# Sequence changes in a nanobody designed against DMP19

The target is a bacterial DNA mimic protein DMP19 C-terminal domain-containing protein.

Target sequence: MNISNAAVDAVFAKYADKDVDIQSLNDFDRSVILSISAQGIIDSGGFITFFEGDIQEGVDYQWFVDAYRNIGMEQLATNFAEILSLFPEGTPQVDLDERQNHLLRFFDDESPEYINILGALENAFFDNNESVYAAAEAYIVAKS

Starting nanobody, numbered sequentially along the chain: EVQLVESGGGLVQAGGSLRLSCVASGINAGVNHMAWYRQPPGNERDWVATIALFATFYADSVKGRFTVSRDNAKNTLYLQMNSLEPEDTATYYCWDFLRDIWGQGTLVTVSS

Backbone model:
């Protein structure tokens, strides 16, 4: 199904040739950019790849949960939050080495519950990727 | 109409380098939501790298050797491939994950 993405394109165009500081984005633009970008990354390499990324310092992973919720993808937002809860203190570690060490537990045969939990929560993202792009478009259209 | 066209593939010796290009036409948003995939002969299409507005992401097999970049003035996505190995032999595709549009691919052959 081809979905018009003209409104999403317009949001991304604001930042096409800029070094983007995610913290400086308004909540509306951040919701669109984070949901679409996270979905593309998750579709490509799953949540393991997403968390291995050296994302900008000061990024609050809760903003991704908020982004999915704001565009109307409530179940994905809930699943994202549950995935975050697999980390100590309910959010991925700021330090990349600490975060990567925690991610290794997802592949530990002696602790398969993380792999099973992550896989179950992650599947909804793969199954709903077109819905995410459509939801972001509708979100922008509704607010303009 | 949005189209993606890859180029820059060819035959190269192991240890060599190539730079692939993906030119996107019909887009004003820039190339900030793109990925590279590759399909080795007789195998499924594998993810290589993704460029997002806030970061780039790489498959483990290419980290440190491949670099994705963009030139939004030219609507062009690049894949710089260094230290090429025979296992990198594949048809390389760019993908606009926002529109679910793929290019036609460019063949890279790495000989020993």
């Amino acid at each position: 199904m081809n979905i018009s993405n003209a409104a999403v394109d317009a949001v991304f165009a604001k930042y096409a040739d800029k070094d983007v500081d995610i913290q400086s984005l308004n909540d509306f633009d951040r919701s669109v950019i984070l949901s679409i970008s996270a979905q593309g990354i998750i579709d490509s390499g799953g949540f393991i790849t997403f968390f291995e990324g050296d994302i900008q310092e000061g990024v609050d992973y809760q903003w991704f949960v908020d982004a999915y919720r704001n565009i109307g993808m409530e179940q994905l937002a809930t699943n994202f939050a549950e995935i975050l809860s697999l980390f100590p203190e309910g959010t991925p570690q700021v330090d990349l080495d600490e975060r990567q060490n925690h991610l290794l537990r997802f592949f530990d045969d002696e602790s398969p519950e993380y792999i099973n939990i992550l896989g179950a929560l992650e599947n909804a993202f793969f199954d709903n990727n077109e819905s995410v792009y459509a939801a972001a478009e509708a979100y922008i259209v509704a607010k303009s | 109409e949005v189209q993606l066209v890859e180029s820059g593939g060819g035959l190269v010796q192991a240890g060599g380098s190539l730079r692939l290009s993906c030119v996107a036409s019909g887009i004003n948003a820039g190339v900030n939501h793109m990925a590279w995939y590759r399909q080795p002969p007789g195998n499924e299409r594998d993810w290589v790298a993704t460029i997002a507005l806030f970061a780039t992401f790489y498959a483990d097999s290419v980290k440190g050797r491949f670099t994705v970049s963009r030139d939004n003035a030219k609507n062009t996505l690049y894949l710089q491939m260094n230290s090429l190995e025979p296992e990198d032999t594949a048809t390389y595709y760019c993908w606009d994950f926002l529109r679910d549009i793929w290019g036609q691919g460019t063949l890279v052959t790495v000989s020993s």

All structures and binding outcomes here are computational predictions, not measurements.

## Round 1

With T50R, F97L and R99K, predicted affinity decreases, so the starting design remains the parent sequence. In CDR2, R50 gains a hydrogen bond to the target's G40 backbone. In CDR3, K99 preserves the salt bridge to target D9, but L97 only grazes G40, where phenylalanine packed.

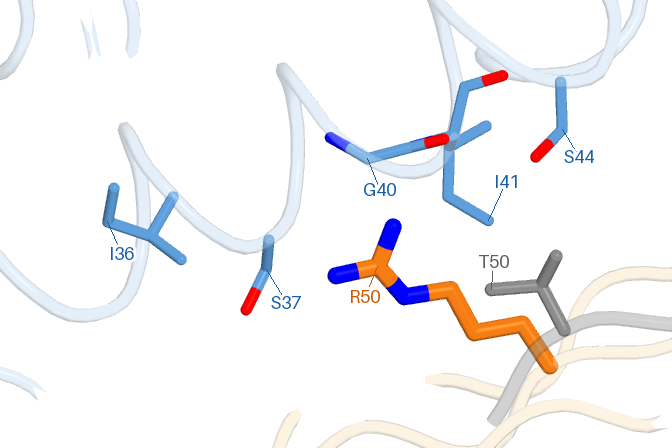
T50R near target G40, I41 and S44, with the old side chain gray, the new one orange and target residues blue. Here and below, any dashes link polar atoms that lie close in one sampled model; a bond that most other predictions lack is treated as absent in the text.

## Round 2

A35L, L53R and L98I are computed to be strongly unfavorable and are discarded. No reliable pose emerges, leaving the cause uncertain. In the parent sequence, CDR2 residue L53 lies against target F12, Y15, V20 and I33, a nonpolar patch probably ill suited to arginine.

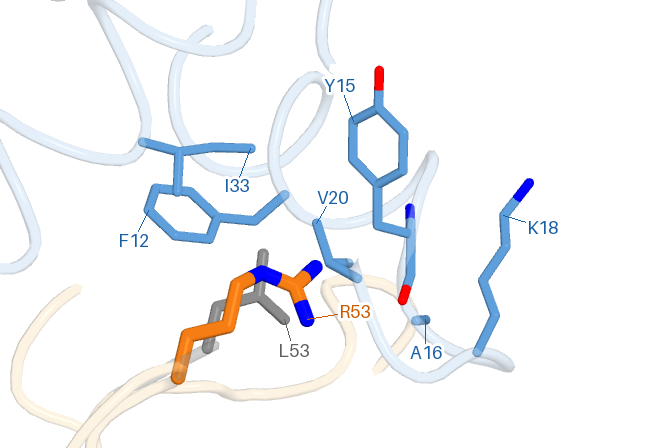
L53R with target F12, Y15, V20 and I33.

## Round 3

Predicted affinity decreases sharply with A29V and L98W, which are dropped. The complex cannot be placed with confidence. Originally, A29 in CDR1 contacts target D9 and F12, and L98 in CDR3 contacts N5 and V8; larger side chains may crowd these sites.

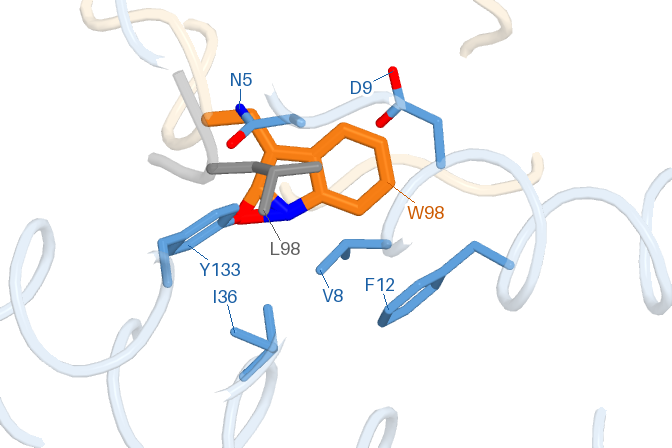
L98W with target N5, V8, D9 and F12.

## Round 4

N28L and R99K are predicted to be deleterious and are not kept. L28 in CDR1 sits closer against target A13, but K99 loses the salt bridge to target D9. Lysine retained it in round 1, suggesting a less dependable partner than arginine.

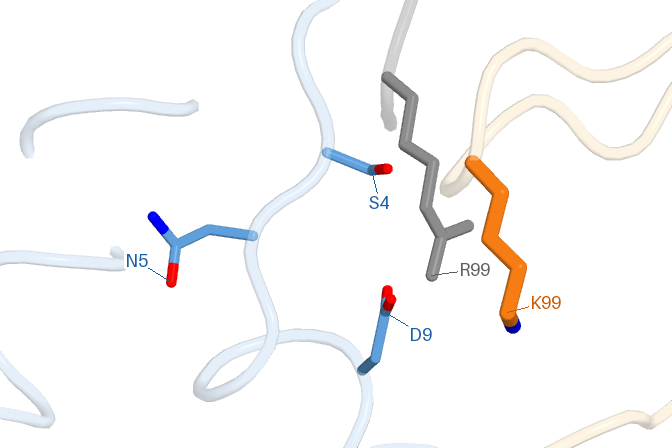
R99K with target S4, N5 and D9.

## Round 5

With L53F, F57A and F97Q, predicted affinity increases, giving a new parent sequence. F53 covers the same target patch as leucine, perhaps filling it better. Q97 hydrogen-bonds to target S44 and the G40 backbone. These gains may outweigh the truncation at binder position 57, which gives up target F50 and G53.

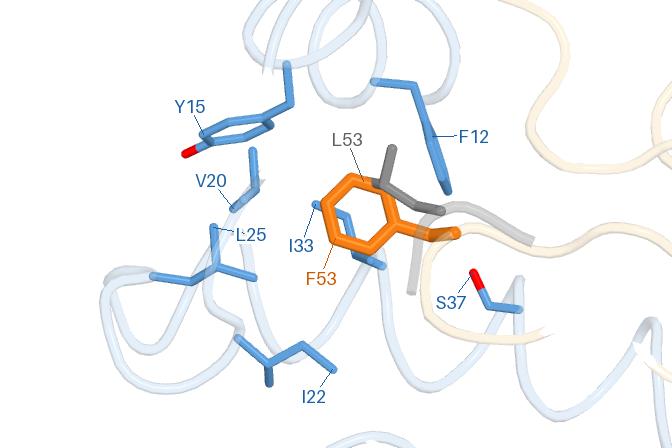
L53F with target F12, Y15, V20 and I33.

## Round 6

F53M and F54Q are predicted to be strongly deleterious and are discarded. M53 loses target Y15. Q54, also in CDR2, hydrogen-bonds to target S37 and the Q56 backbone but relinquishes A38, I41, F50 and I55. Polar bonds seem a poor substitute for burying this hydrophobic surface.

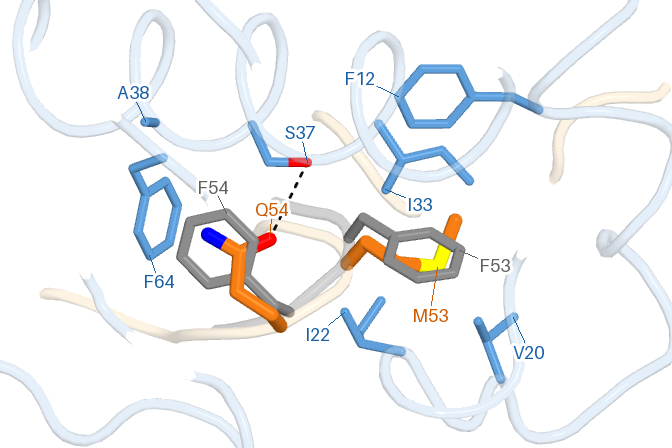
F54Q and F53M with target F12, I33, S37 and F64.

## Round 7

G30V, A55I and R99Q are computed to be unfavorable, leaving the parent sequence in place. V30 reaches target A13, and the binder's I55 contacts target S37, I41, F50 and F64. However, binder F54 loses S37 and I41, possibly through competition, and uncharged Q99 forfeits the D9 salt bridge.

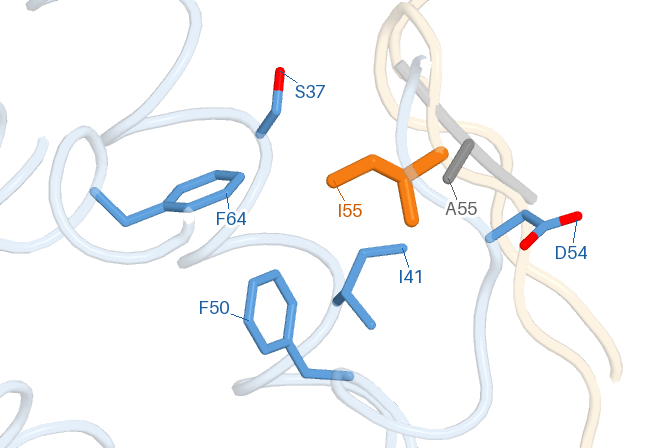
A55I with target S37, I41, F50 and F64.

## Round 8

G30N and Q97F are predicted to be beneficial and enter the parent sequence. N30 in CDR1 rests on target A16, which glycine hardly reached. The restored F97 trades glutamine's hydrogen bonds for contact with target I36 and a backbone hydrogen bond to Y133, while staying against G40. Either change could account for the gain.

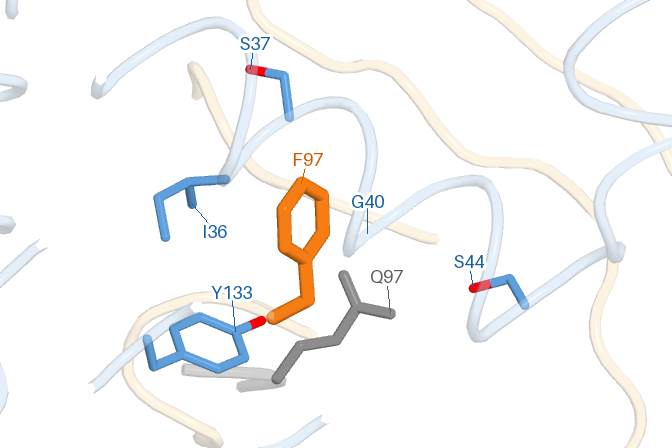
Q97F with target I36, G40, S44 and Y133.

## Round 9

Predicted affinity increases with A52V, A55G and A57F, all in CDR2 and all carried forward. V52 contacts target I41 as well as S37, and the restored F57 spans target I41, T49, F50, G53 and I55. G55 contributes little directly but may leave room for binder F54, which gains target I22, I41 and F50.

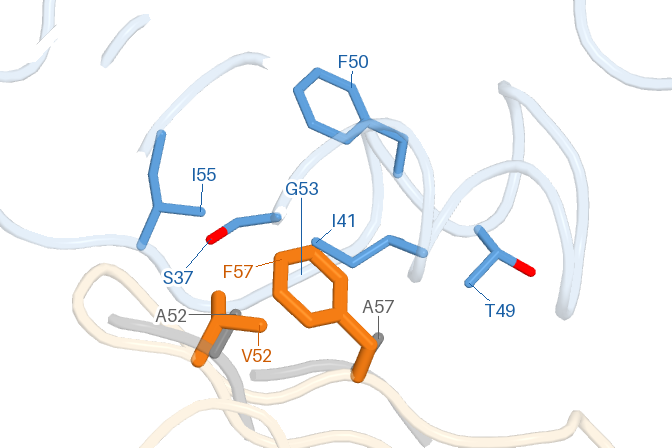
A57F and A52V with target S37, I41, T49 and F50.

## Round 10

F53L, F54T and T56E are computed to be unfavorable and are dropped. L53 loses target V20, and the small T54 retains only I22 of phenylalanine's pocket. E56 loses the backbone hydrogen bond to target D54, whose negative charge may repel it.

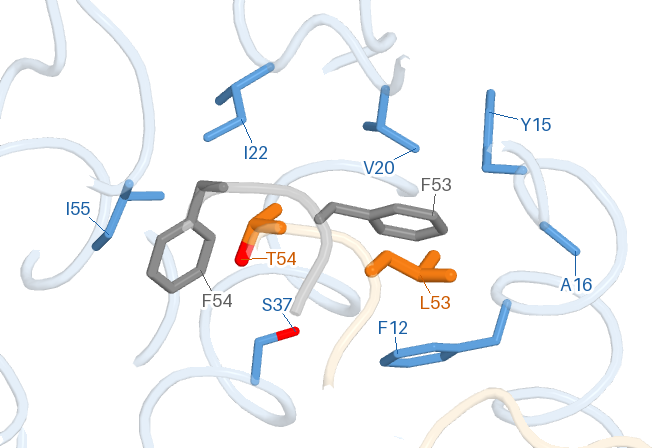
F54T and F53L with target F12, V20, I22 and S37.

## Round 11

With N32I and F54Y, predicted affinity decreases, and the parent sequence stands. I32 in CDR1 settles against target F12 and A16. Y54 hydrogen-bonds to target S37 but loses I41 and F50, suggesting that even an added hydroxyl disturbs the ring's fit.

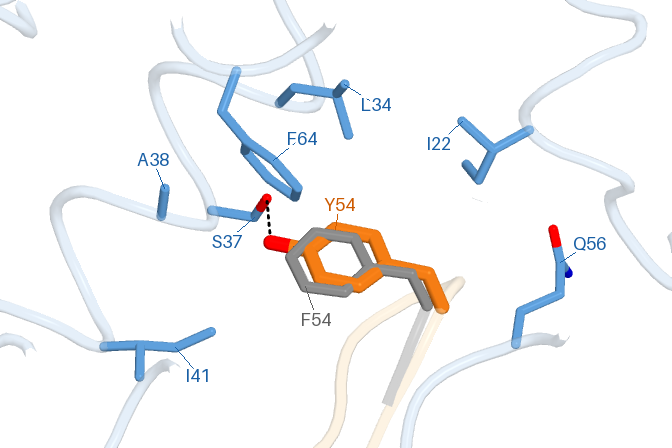
F54Y with target L34, S37, I41 and F64.

## Round 12

T50H, V52M and F53S are predicted to be strongly deleterious and are not kept. H50 hydrogen-bonds to target S44 and the G40 backbone, and M52 keeps valine's partners. S53 abandons target F12, Y15 and I33, the likeliest source of the loss.

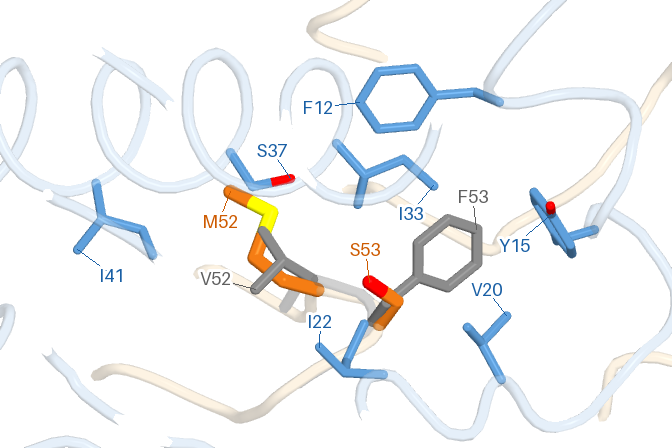
F53S and V52M with target F12, Y15, I33 and I41.

## Round 13

Predicted affinity decreases with N28R, F54L and T56N, which are discarded. R28 leaves target A13, and N56 loses the backbone bond to target D54. L54 retains only target S37 and F64, implying that hydrophobicity without phenylalanine's size and shape is insufficient.

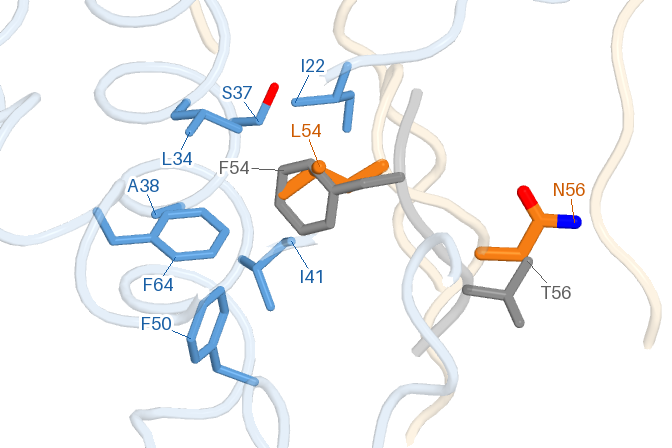
F54L and T56N with target L34, S37, I41 and F64.

## Round 14

H33R, F57H and L98R are computed to be strongly unfavorable, so the parent sequence is unchanged. R33 in CDR1 and R98 form salt bridges to target D9 and E137, respectively, but R98 leaves target D9 and F12, and H57 loses target I55. The contacts do not readily explain so large a decrease.

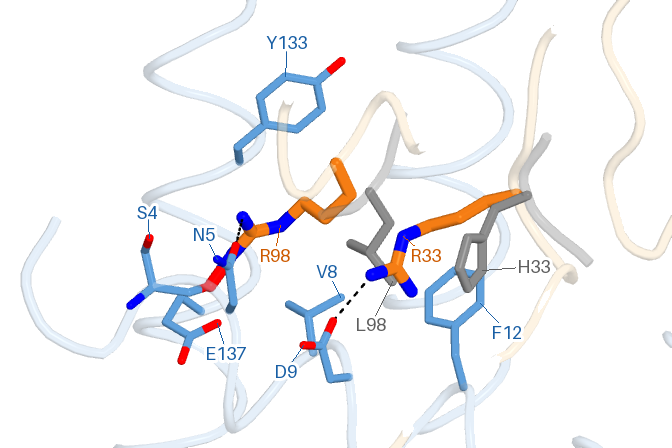
L98R and H33R with target V8, D9, F12 and E137.

## Round 15

F53L, F57V and R99P are predicted to be deleterious and are dropped. L53 keeps phenylalanine's partners, whereas the shorter V57 no longer reaches target F50, G53 or I55. P99 touches target N5 but has no charge to pair with D9.

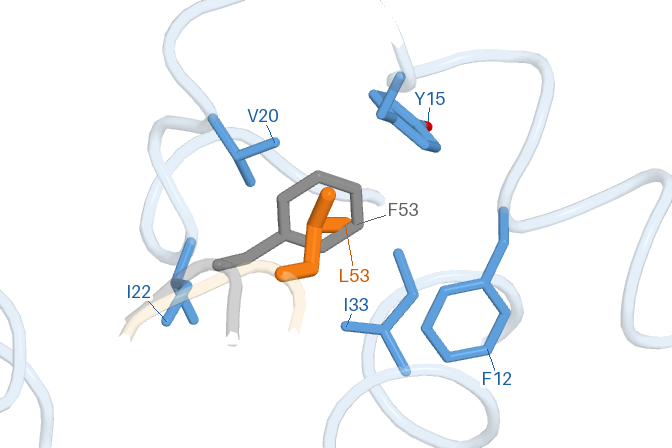
F53L with target F12, Y15, V20 and I33.

## Round 16

With F53Y and F57M, predicted affinity decreases, and neither is retained. Y53 hydrogen-bonds to the target's F12 backbone but loses Y15, while M57 loses target F50 and I55. Phenylalanine may cover these nonpolar surfaces more fully.

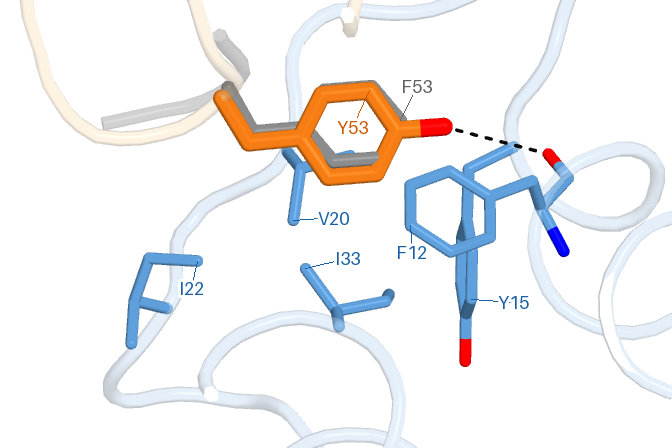
F53Y with target F12, Y15, V20 and I33.

## Round 17

F54Y, L98F and R99Y are computed to be strongly unfavorable and are discarded. Y54 again loses target I41 and F50, and Y99 touches D9 without a salt bridge. F98 keeps leucine's partners, so its share of the decrease is unclear.

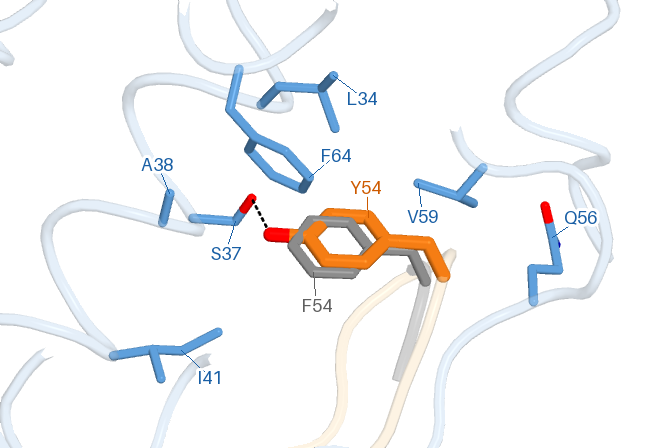
F54Y with target L34, S37, I41 and F64.

## Round 18

N32Q and F54H are predicted to be deleterious and are not kept. Q32 remains peripheral. The more polar H54 leaves the hydrophobic pocket and hydrogen-bonds to target D19; the pose shifts, and binder F53 loses target F12 and Y15.

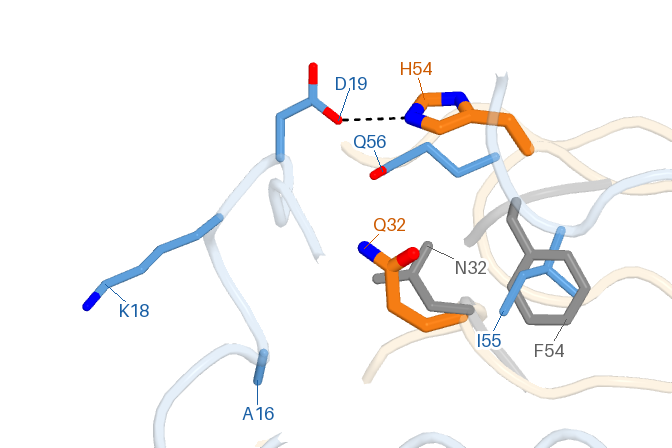
F54H and N32Q with target A16, D19, I55 and Q56, the old binder superimposed on the new pose.

## Final design and target preferences

The best design comes from round 9. It differs from the start by G30N, A52V, L53F and A55G, and has much higher predicted affinity and a confidently modelled interface.

Final sequence: EVQLVESGGGLVQAGGSLRLSCVASGINANVNHMAWYRQPPGNERDWVATIVFFGTFYADSVKGRFTVSRDNAKNTLYLQMNSLEPEDTATYYCWDFLRDIWGQGTLVTVSS

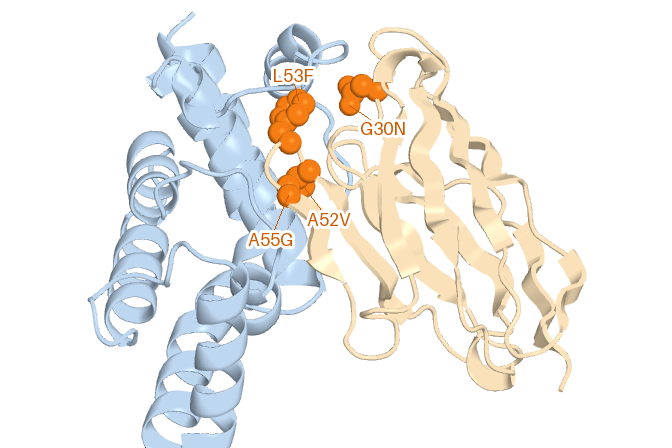
The final complex, with the target pale blue, the binder pale orange and side chains differing from the start as orange spheres.

Because every round combines changes, single-position preferences are inferences. The predictions favor a hydrophobic CDR2 anchored by phenylalanines. Binder F53 covers target F12, Y15, V20 and I33; binder F54 fills the pocket lined by target I22, L34, I41, F50, I55 and F64; and binder F57 extends toward T49, although alanine there also accompanies a gain. The supporting binder residues are V52, a small residue at 55, and T56, whose backbone pairs with target D54.

In CDR3, the predictions favor F97 against target I36 and G40, L98 against V8 and F12, and R99 paired with D9. Every design that replaces binder F54, L98 or R99 is computed to be less favorable. They also argue against small or polar residues at binder position 53, and against trading hydrophobic coverage at 53 or 54 for new hydrogen bonds.